# Reading the Interface Between a Minibinder and Ribonuclease VapC

A tryptophan, its indole ring one helical turn from an arginine, marked the site on bacterial ribonuclease VapC addressed by this 65-residue minibinder.

The target sequence was: METSTTSDTVLGFDTGFFQRLYARDAQATTAWDDVRAERAVGAISCITLFELERLGLRGGVLPRDVAEGLVRSLPVTCRVVWLGADDGADRLHRAVRLAHGNGLAMADAIILTSLLDAGATTVYTTDSDFERYDGPVHVVQL

The starting binder was: SAAARERLRRVLAQFRNDPNGEFARILANNPEVREFVFYLFGIDSDEEKQEAFQEILEAIEEGNA

Predicted starting complex, target first:
């Protein structure tokens, strides 16, 4: 939008993005460079915080203390979309329809709806299911 | 950069659920986690990392007081 005096590009991220970022994937680090330089606003769903912490508890590719570092750091570096705020019930209502209409699992639908509500025009994900969404967002699959 | 250190300071200072500096201790005791958090905030140079590490240590000392 050319009318903004400050361009606030919003980049949406799912849980898998942060696993790739930890692994220093080139596409992930390129996107995050814009966020940490404050050229773009990073956005996440609160569901992503839940999933990151759960991945840390499982172990494997995301160590527990790294997951804790993400969970503590992301609310300061990103816009977090919560479910219990003013429009949480409406957000869930829209997420259910998005899930049903596009064949998305519950968590993915809540995440995507949240990122759209945050203003994301690009979504970085490792989940090919987000490509099923045929709405006005550019999906970058890592 | 100064903005990156301010973001770190805010996280370390605004621990409503971490009154004894628990996150600062994780960063102090886990170099891998610390380096990744530094990366997330854009704390990249050795000088910046050294200054940020001092802020971590100060947060631990303040939490102990």
């Amino acid at each position: 939008m050319e009318t903004s005096t400050t361009s606030d590009t919003v980049l949406g991220f799912d849980t898998g993005f942060f696993q790739r970022l930890y692994a220093r994937d080139a596409q992930a680090t390129t996107a995050w460079d814009d966020v940490r330089a404050e050229r773009a606003v990073g956005a996440i769903s609160c569901i992503t915080l839940f999933e990151l912490e759960r991945l840390g508890l499982r172990g494997g590719v995301l160590p527990r203390d790294v997951a804790e570092g993400l969970v503590r750091s992301l609310p300061v570096t990103c816009r977090v979309v919560w479910l219990g705020a003013d429009d949480g019930a409406d957000r869930l209502h829209r997420a259910v329809r998005l899930a049903h209409g596009n064949g998305l699992a519950m968590a993915d639908a809540i995440i995507l709806t949240s990122l759209l509500d945050a203003g994301a025009t690009t979504v970085y994900t490792t989940d090919s299911d987000f490509e099923r969404y045929d709405g006005p967002v550019h999906v970058v699959q890592l | 950069s100064a903005a990156a250190r301010e973001r770190l300071r805010r996280v370390l200072a605004q621990f409503r659920n971490d009154p004894n500096g628990e996150f600062a201790r994780i960063l102090a005791n886990n170099p891998e986690v610390r380096e990744f958090v530094f990366y997330l905030f854009g704390i990249d140079s050795d000088e910046e990392k050294q200054e940020a590490f001092q802020e971590i240590l100060e947060a631990i000392e303040e939490g102990n007081a």

Every structure and every effect on binding described here was computed, and none was measured.

In the starting model, the binder's third helix laid Phe36, Tyr39 and Leu40 across a patch formed by target Leu21, Tyr22, Trp32, Val66 and Leu70. Its first helix covered target Val76, and its Asp44 paired with target Arg36. Each candidate carried one replacement and was compared with the reference, the best design up to that point.

## E22P

Binder Glu22, in the second helix, had no lasting contact with the target. The takeaway for E22P was that predicted binding improved.

Proline made no steady contact either, but binder Arg7 settled against target Arg36, and binder Glu32 moved its packing from target Tyr22 to Val66. Proline restricts the backbone and may have steadied the beginning of the helix, although direct contacts did not explain the gain. This candidate became the reference.

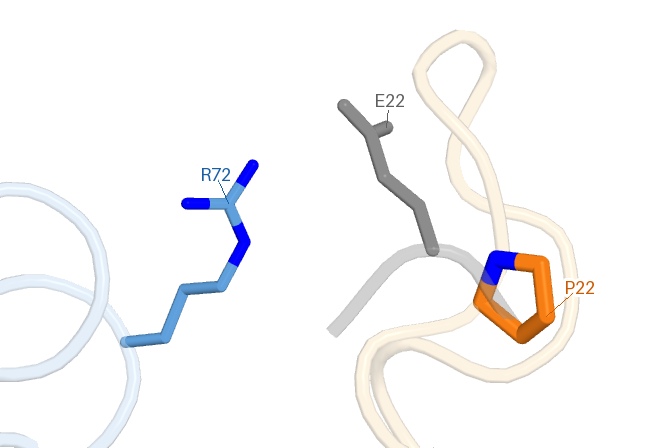
E22P is shown with target Arg72, the old side chain in gray, the new in orange and the target residue in blue. In every panel, a dashed line is a polar contact in that particular model; only those that persist from model to model count as bonds in the text.

## R10Q

Binder Arg10, in the first helix, rested against target Val76. When R10Q was examined, modelled binding was essentially unaffected.

Glutamine kept that contact, while binder Arg7 and Phe41 reached target Thr77. Covering a valine probably depended on the methylene groups both side chains offer, more than on charge. Arg10 was retained.

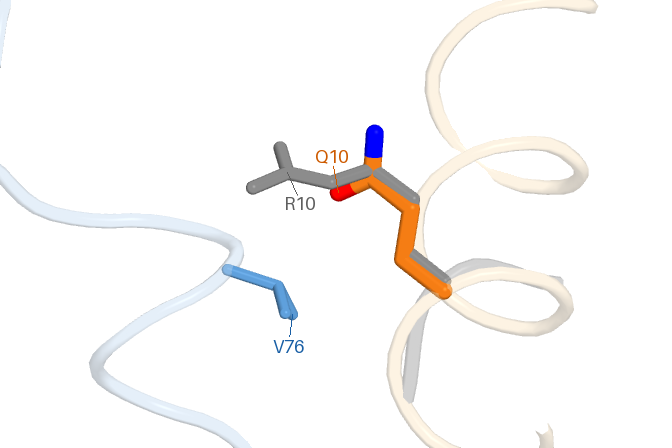
R10Q is shown beside target Val76.

## E32A

Binder Glu32, in the third helix, hydrogen-bonded to target Tyr22 and leaned on Val66. Relative to the reference, E32A was predicted to be about neutral.

Alanine gave up both contacts. An exposed hydrogen bond competes with water, which may be why this one was worth so little. The replacement was not kept.

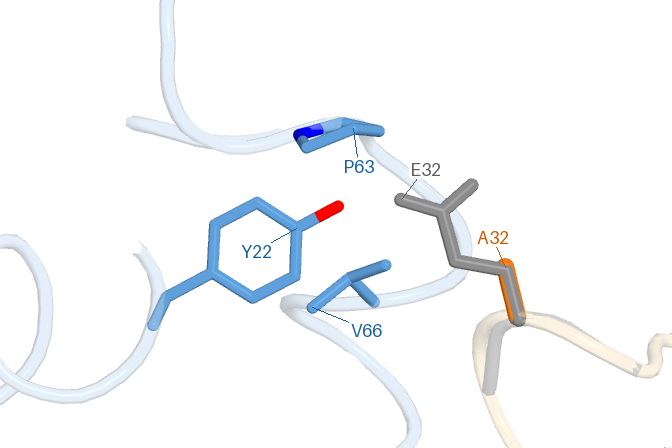
E32A is shown with target Tyr22, Pro63 and Val66.

## G42D

Binder Gly42, in the loop after the third helix, only grazed target Arg36. G42D seemed to diminish predicted affinity.

Aspartate lay against target Arg36 and formed a salt bridge with it, while binder Arg7 lost its packing there and binder Phe41 reached target Thr77. The charge pair apparently failed to repay the loss of glycine's small size or backbone freedom. Gly42 stayed.

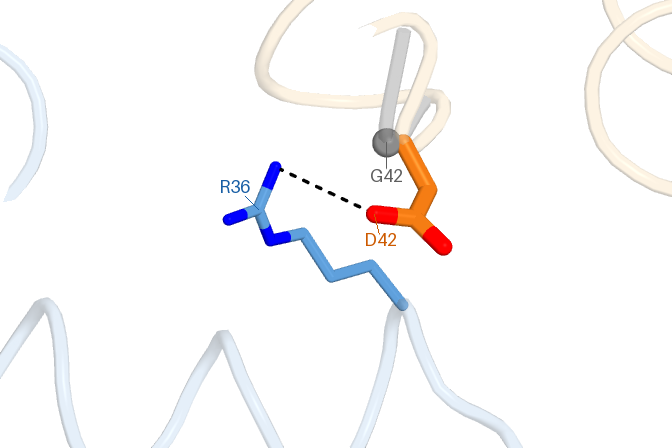
G42D is shown with target Arg36.

## Y39H

Binder Tyr39, in the third helix, lay against target Leu21, Arg24, Trp32 and Arg36, with a backbone hydrogen bond to Arg36. With Y39H, the modelled complex stayed about as strong as before.

Histidine kept the backbone bond and the contacts with target Leu21 and Arg24, but no longer packed against Trp32 or Arg36. Binder Leu40 gained contacts with target Ser73 and Leu74, perhaps compensating for the smaller ring. The reference was unchanged.

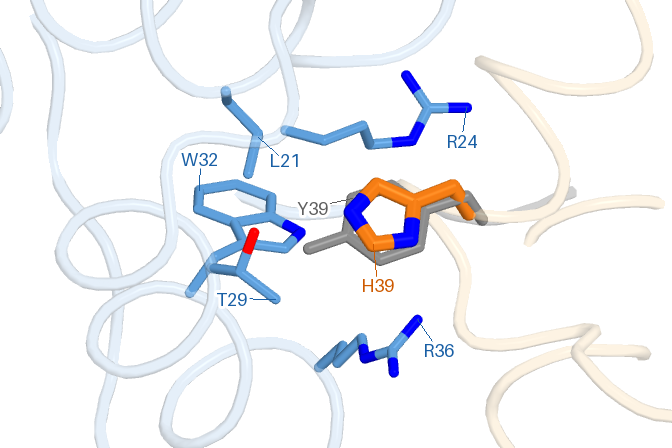
Y39H is shown among target Leu21, Arg24, Thr29, Trp32 and Arg36.

## Y39R

The same binder tyrosine, spanning target Leu21, Arg24, Trp32 and Arg36, was next replaced by arginine. For Y39R, the upshot was that computed binding held steady.

Arginine hydrogen-bonded to the backbone of target Leu21 and Tyr22 and preserved the backbone bond to Arg36. It also lay against target Arg24, bringing like charges together, so the new bonds may have been offset by repulsion and lost ring packing. Tyr39 remained.

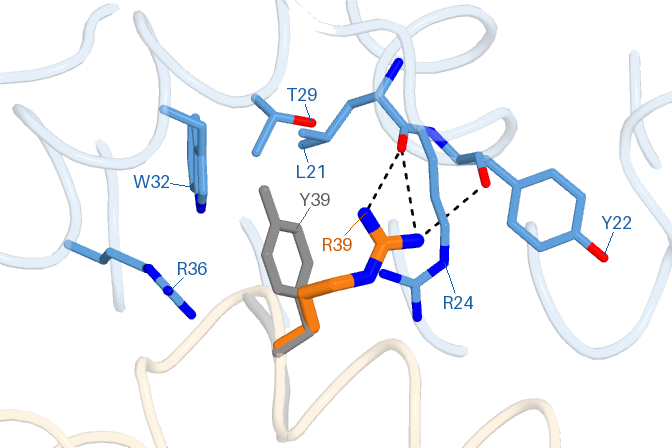
Y39R is shown with target Leu21, Tyr22, Arg24, Trp32 and Arg36.

## F15Y

Binder Phe15, in the first helix, sat against target Arg72. On examination, F15Y left predicted binding much the same.

Tyrosine made the same contact, suggesting that either ring served and the hydroxyl added little. It was not carried forward.

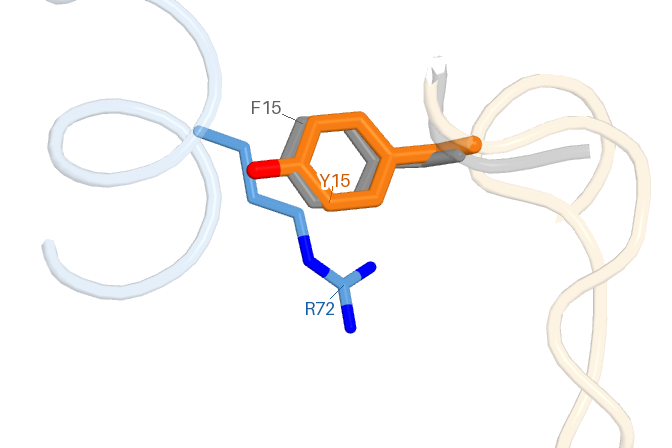
F15Y is shown beside target Arg72.

## G42T

Binder Gly42, at the fringe of target Arg36, was exchanged for the β-branched threonine. G42T was predicted to be severely detrimental relative to the reference.

The candidate had no reliable bound arrangement, so its contacts could not be read. As with aspartate, a side chain may have crowded the loop or opposed a backbone turn that glycine adopts easily. Threonine was discarded.

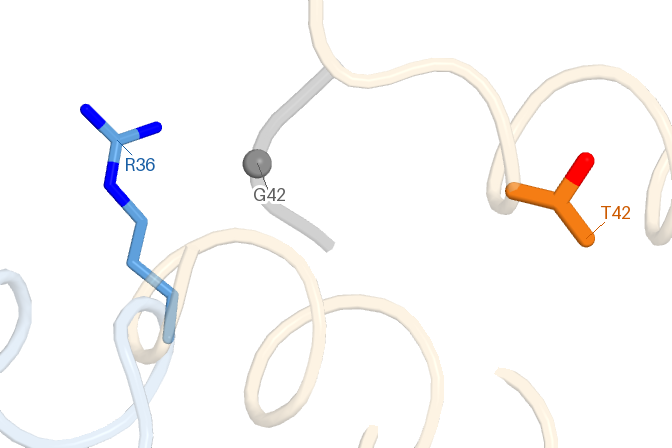
G42T is shown laid onto the reference pose, with target Arg36.

## Y39L

Leucine replaced the ring of binder Tyr39, which touched target Leu21, Arg24, Trp32 and Arg36. Y39L appeared to leave computed affinity intact.

Leucine packed against target Leu21 and Arg24 and kept the backbone bond to Arg36, while binder Glu32 regained packing with target Tyr22. Histidine, arginine and leucine had all preserved that backbone bond, which may explain the tolerance in this reference. Tyrosine was kept.

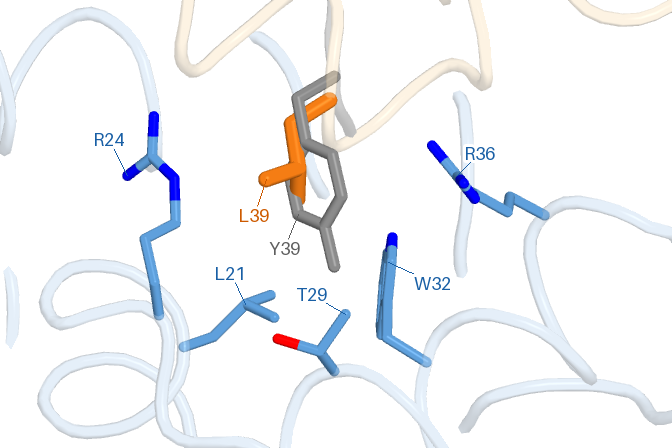
Y39L is shown among target Leu21, Arg24, Thr29, Trp32 and Arg36.

## G42W

Tryptophan took the place of binder Gly42, the loop residue that brushed target Arg36. Owing to G42W, the modelled complex weakened sharply.

The binder could not be placed with confidence. Three chemically different side chains had now fared worse than glycine, pointing to a constraint of space or backbone geometry. The reference stood.

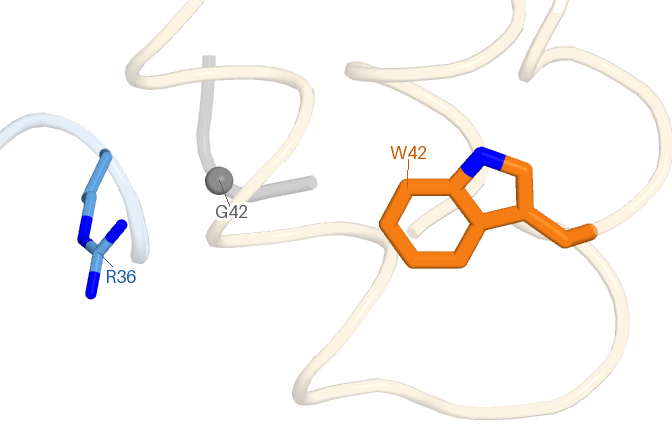
G42W is shown superimposed on the reference pose, with target Arg36.

## R7K

Binder Arg7, in the first helix, formed a salt bridge with target Glu38, lay along Arg36 and hydrogen-bonded to that residue's backbone. The takeaway for R7K was that predicted binding held about level.

Lysine instead packed against target Val76 and Thr77 and hydrogen-bonded to Thr77. One set of contacts apparently substituted for the other. Arg7 was retained.

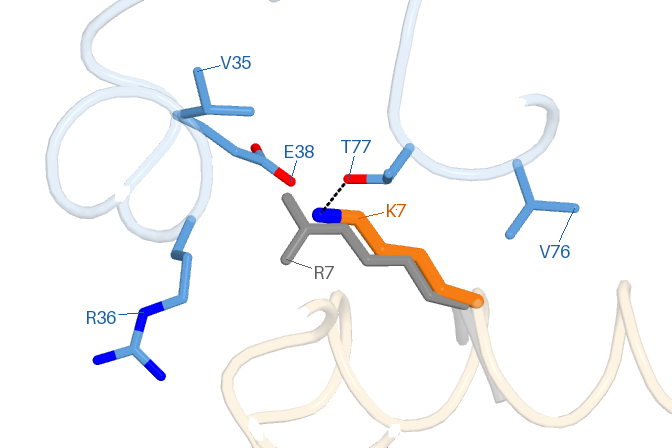
R7K is shown with target Val35, Arg36, Glu38, Val76 and Thr77.

## F41L

Binder Phe41, at the end of the third helix, pressed against target Ser73 and Val76. When F41L was examined, modelled binding was enhanced.

Leucine only skimmed target Ser73, Val76 and Thr77, but contacts shifted around it. Binder Gln14 gained a hydrogen bond to the backbone of target Arg72, and binder Arg7 and Phe23 reached target Val76 and Glu68, respectively. Binder Val11 lost target Val76, and binder Glu32 lost target Val66. The smaller side chain plausibly let the helices seat more comfortably. This candidate, carrying E22P and F41L, became the reference.

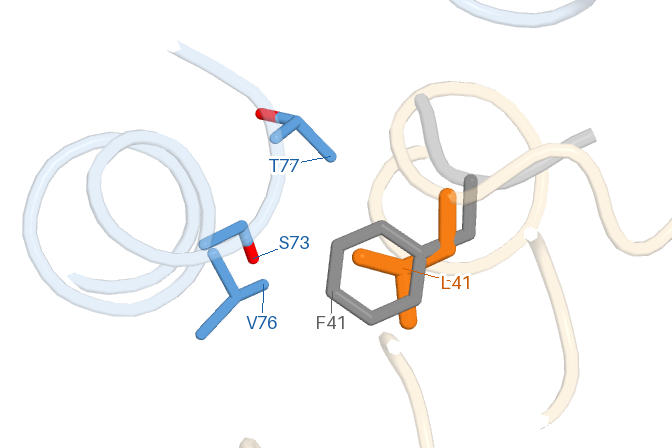
F41L is shown with target Ser73, Val76 and Thr77.

## Y39F

In the new reference, binder Tyr39 touched target Leu21, Trp32 and Arg36, kept its backbone bond, and also hydrogen-bonded to target Asp33. Against this reference, Y39F was predicted to be detrimental.

Phenylalanine preserved everything except the bond to Asp33, implicating the missing hydroxyl. The earlier, neutral replacements here had been compared with a reference lacking that bond, so they probably had less to lose. Tyr39 stayed.

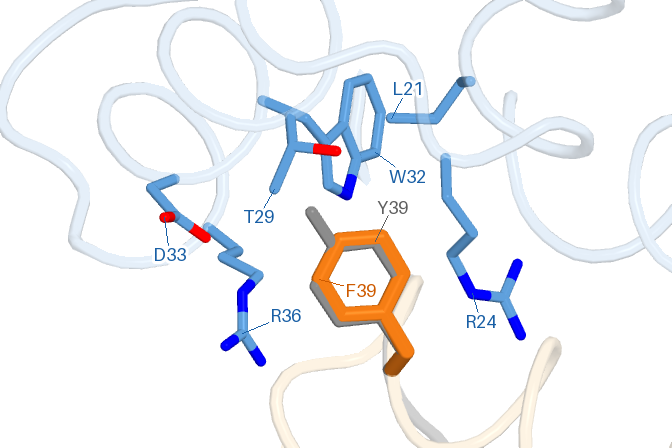
Y39F is shown with target Leu21, Trp32, Asp33 and Arg36.

## D18M

Binder Asp18, in the loop between the first two helices, formed a salt bridge with target Arg72. D18M seemed to lower computed affinity.

Methionine made only glancing contact with target Glu68 and Arg72, and binder Arg16 now lay near Arg72. Trading an attractive charge pair for a repulsive one likely caused the loss. Asp18 was kept.

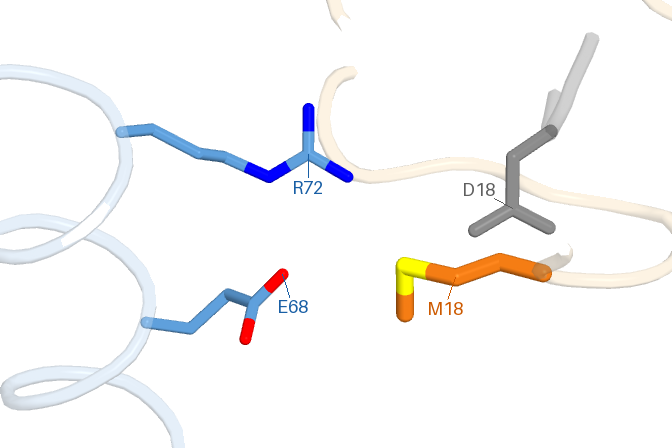
D18M is shown with target Glu68 and Arg72, the old binder laid onto the new pose.

## A3I

Binder Ala3, early in the first helix, rested against target Glu38. With A3I, the predicted complex weakened.

Isoleucine touched the same residue, so the contacts offered no clear explanation. A larger nonpolar group may have hindered hydration of the carboxylate. The replacement was dropped.

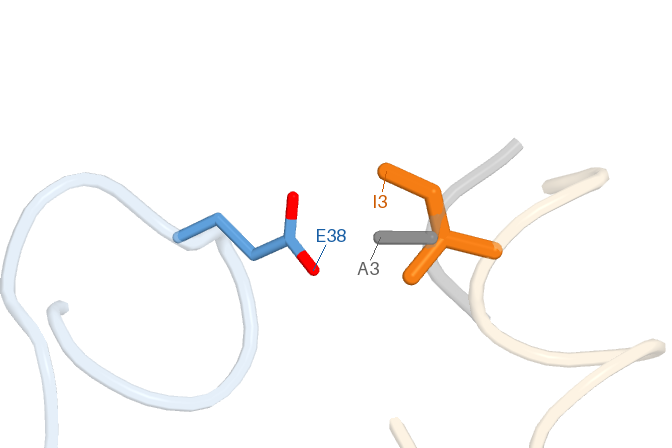
A3I is shown beside target Glu38.

## V37A

Binder Val37, in the third helix, sat over target Gly69. When V37A was examined, predicted binding was greatly diminished.

Alanine made no persistent contact with the target. A glycine leaves a hollow on a helix surface, and valine probably filled this one where a methyl group fell short. Val37 remained.

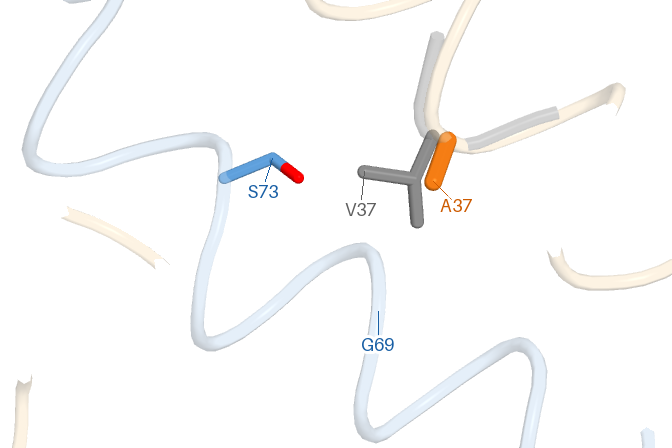
V37A is shown with target Gly69 and Ser73.

## The resulting design

The best design overall combined E22P and F41L and was predicted to bind far better than the starting binder.

Its sequence was: SAAARERLRRVLAQFRNDPNGPFARILANNPEVREFVFYLLGIDSDEEKQEAFQEILEAIEEGNA

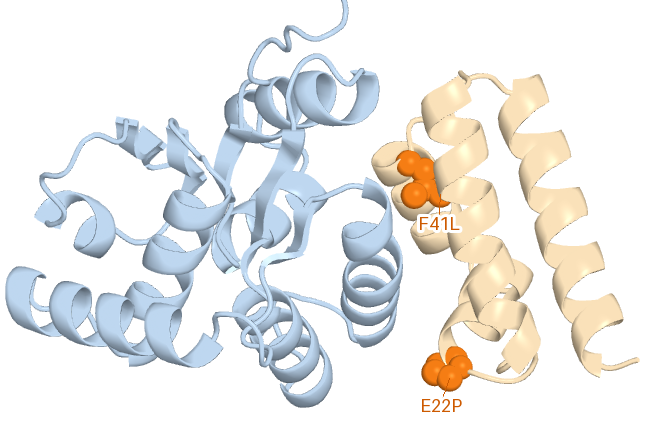
The whole final complex is shown with the target in pale blue, the binder in pale orange, and binder Pro22 and Leu41 as orange spheres.

## What VapC wanted from a binder

The predictions favored a largely nonpolar third helix, with binder Phe36, Tyr39 and Leu40 covering the patch around target Leu21, Trp32 and Leu70, and binder Val37 fitted over target Gly69. Phe36 and Leu40 were never replaced, so their importance was inferred from contacts alone. Fit appeared to count for more than bulk, since valine was much preferred to alanine at binder position 37, but leucine to phenylalanine at 41. Proline was favored at binder position 22, where it finally rested against target Glu68.

Around this core, the predictions favored an acidic side chain at binder position 18 for target Arg72 and, alongside Leu41, a tyrosine at 39 whose hydroxyl could reach target Asp33. Binder positions 7, 10, 15 and 32 tolerated the one replacement tried at each. The models argued against shrinking Val37, enlarging Ala3 to isoleucine, and replacing Gly42, even with a residue that added a salt bridge.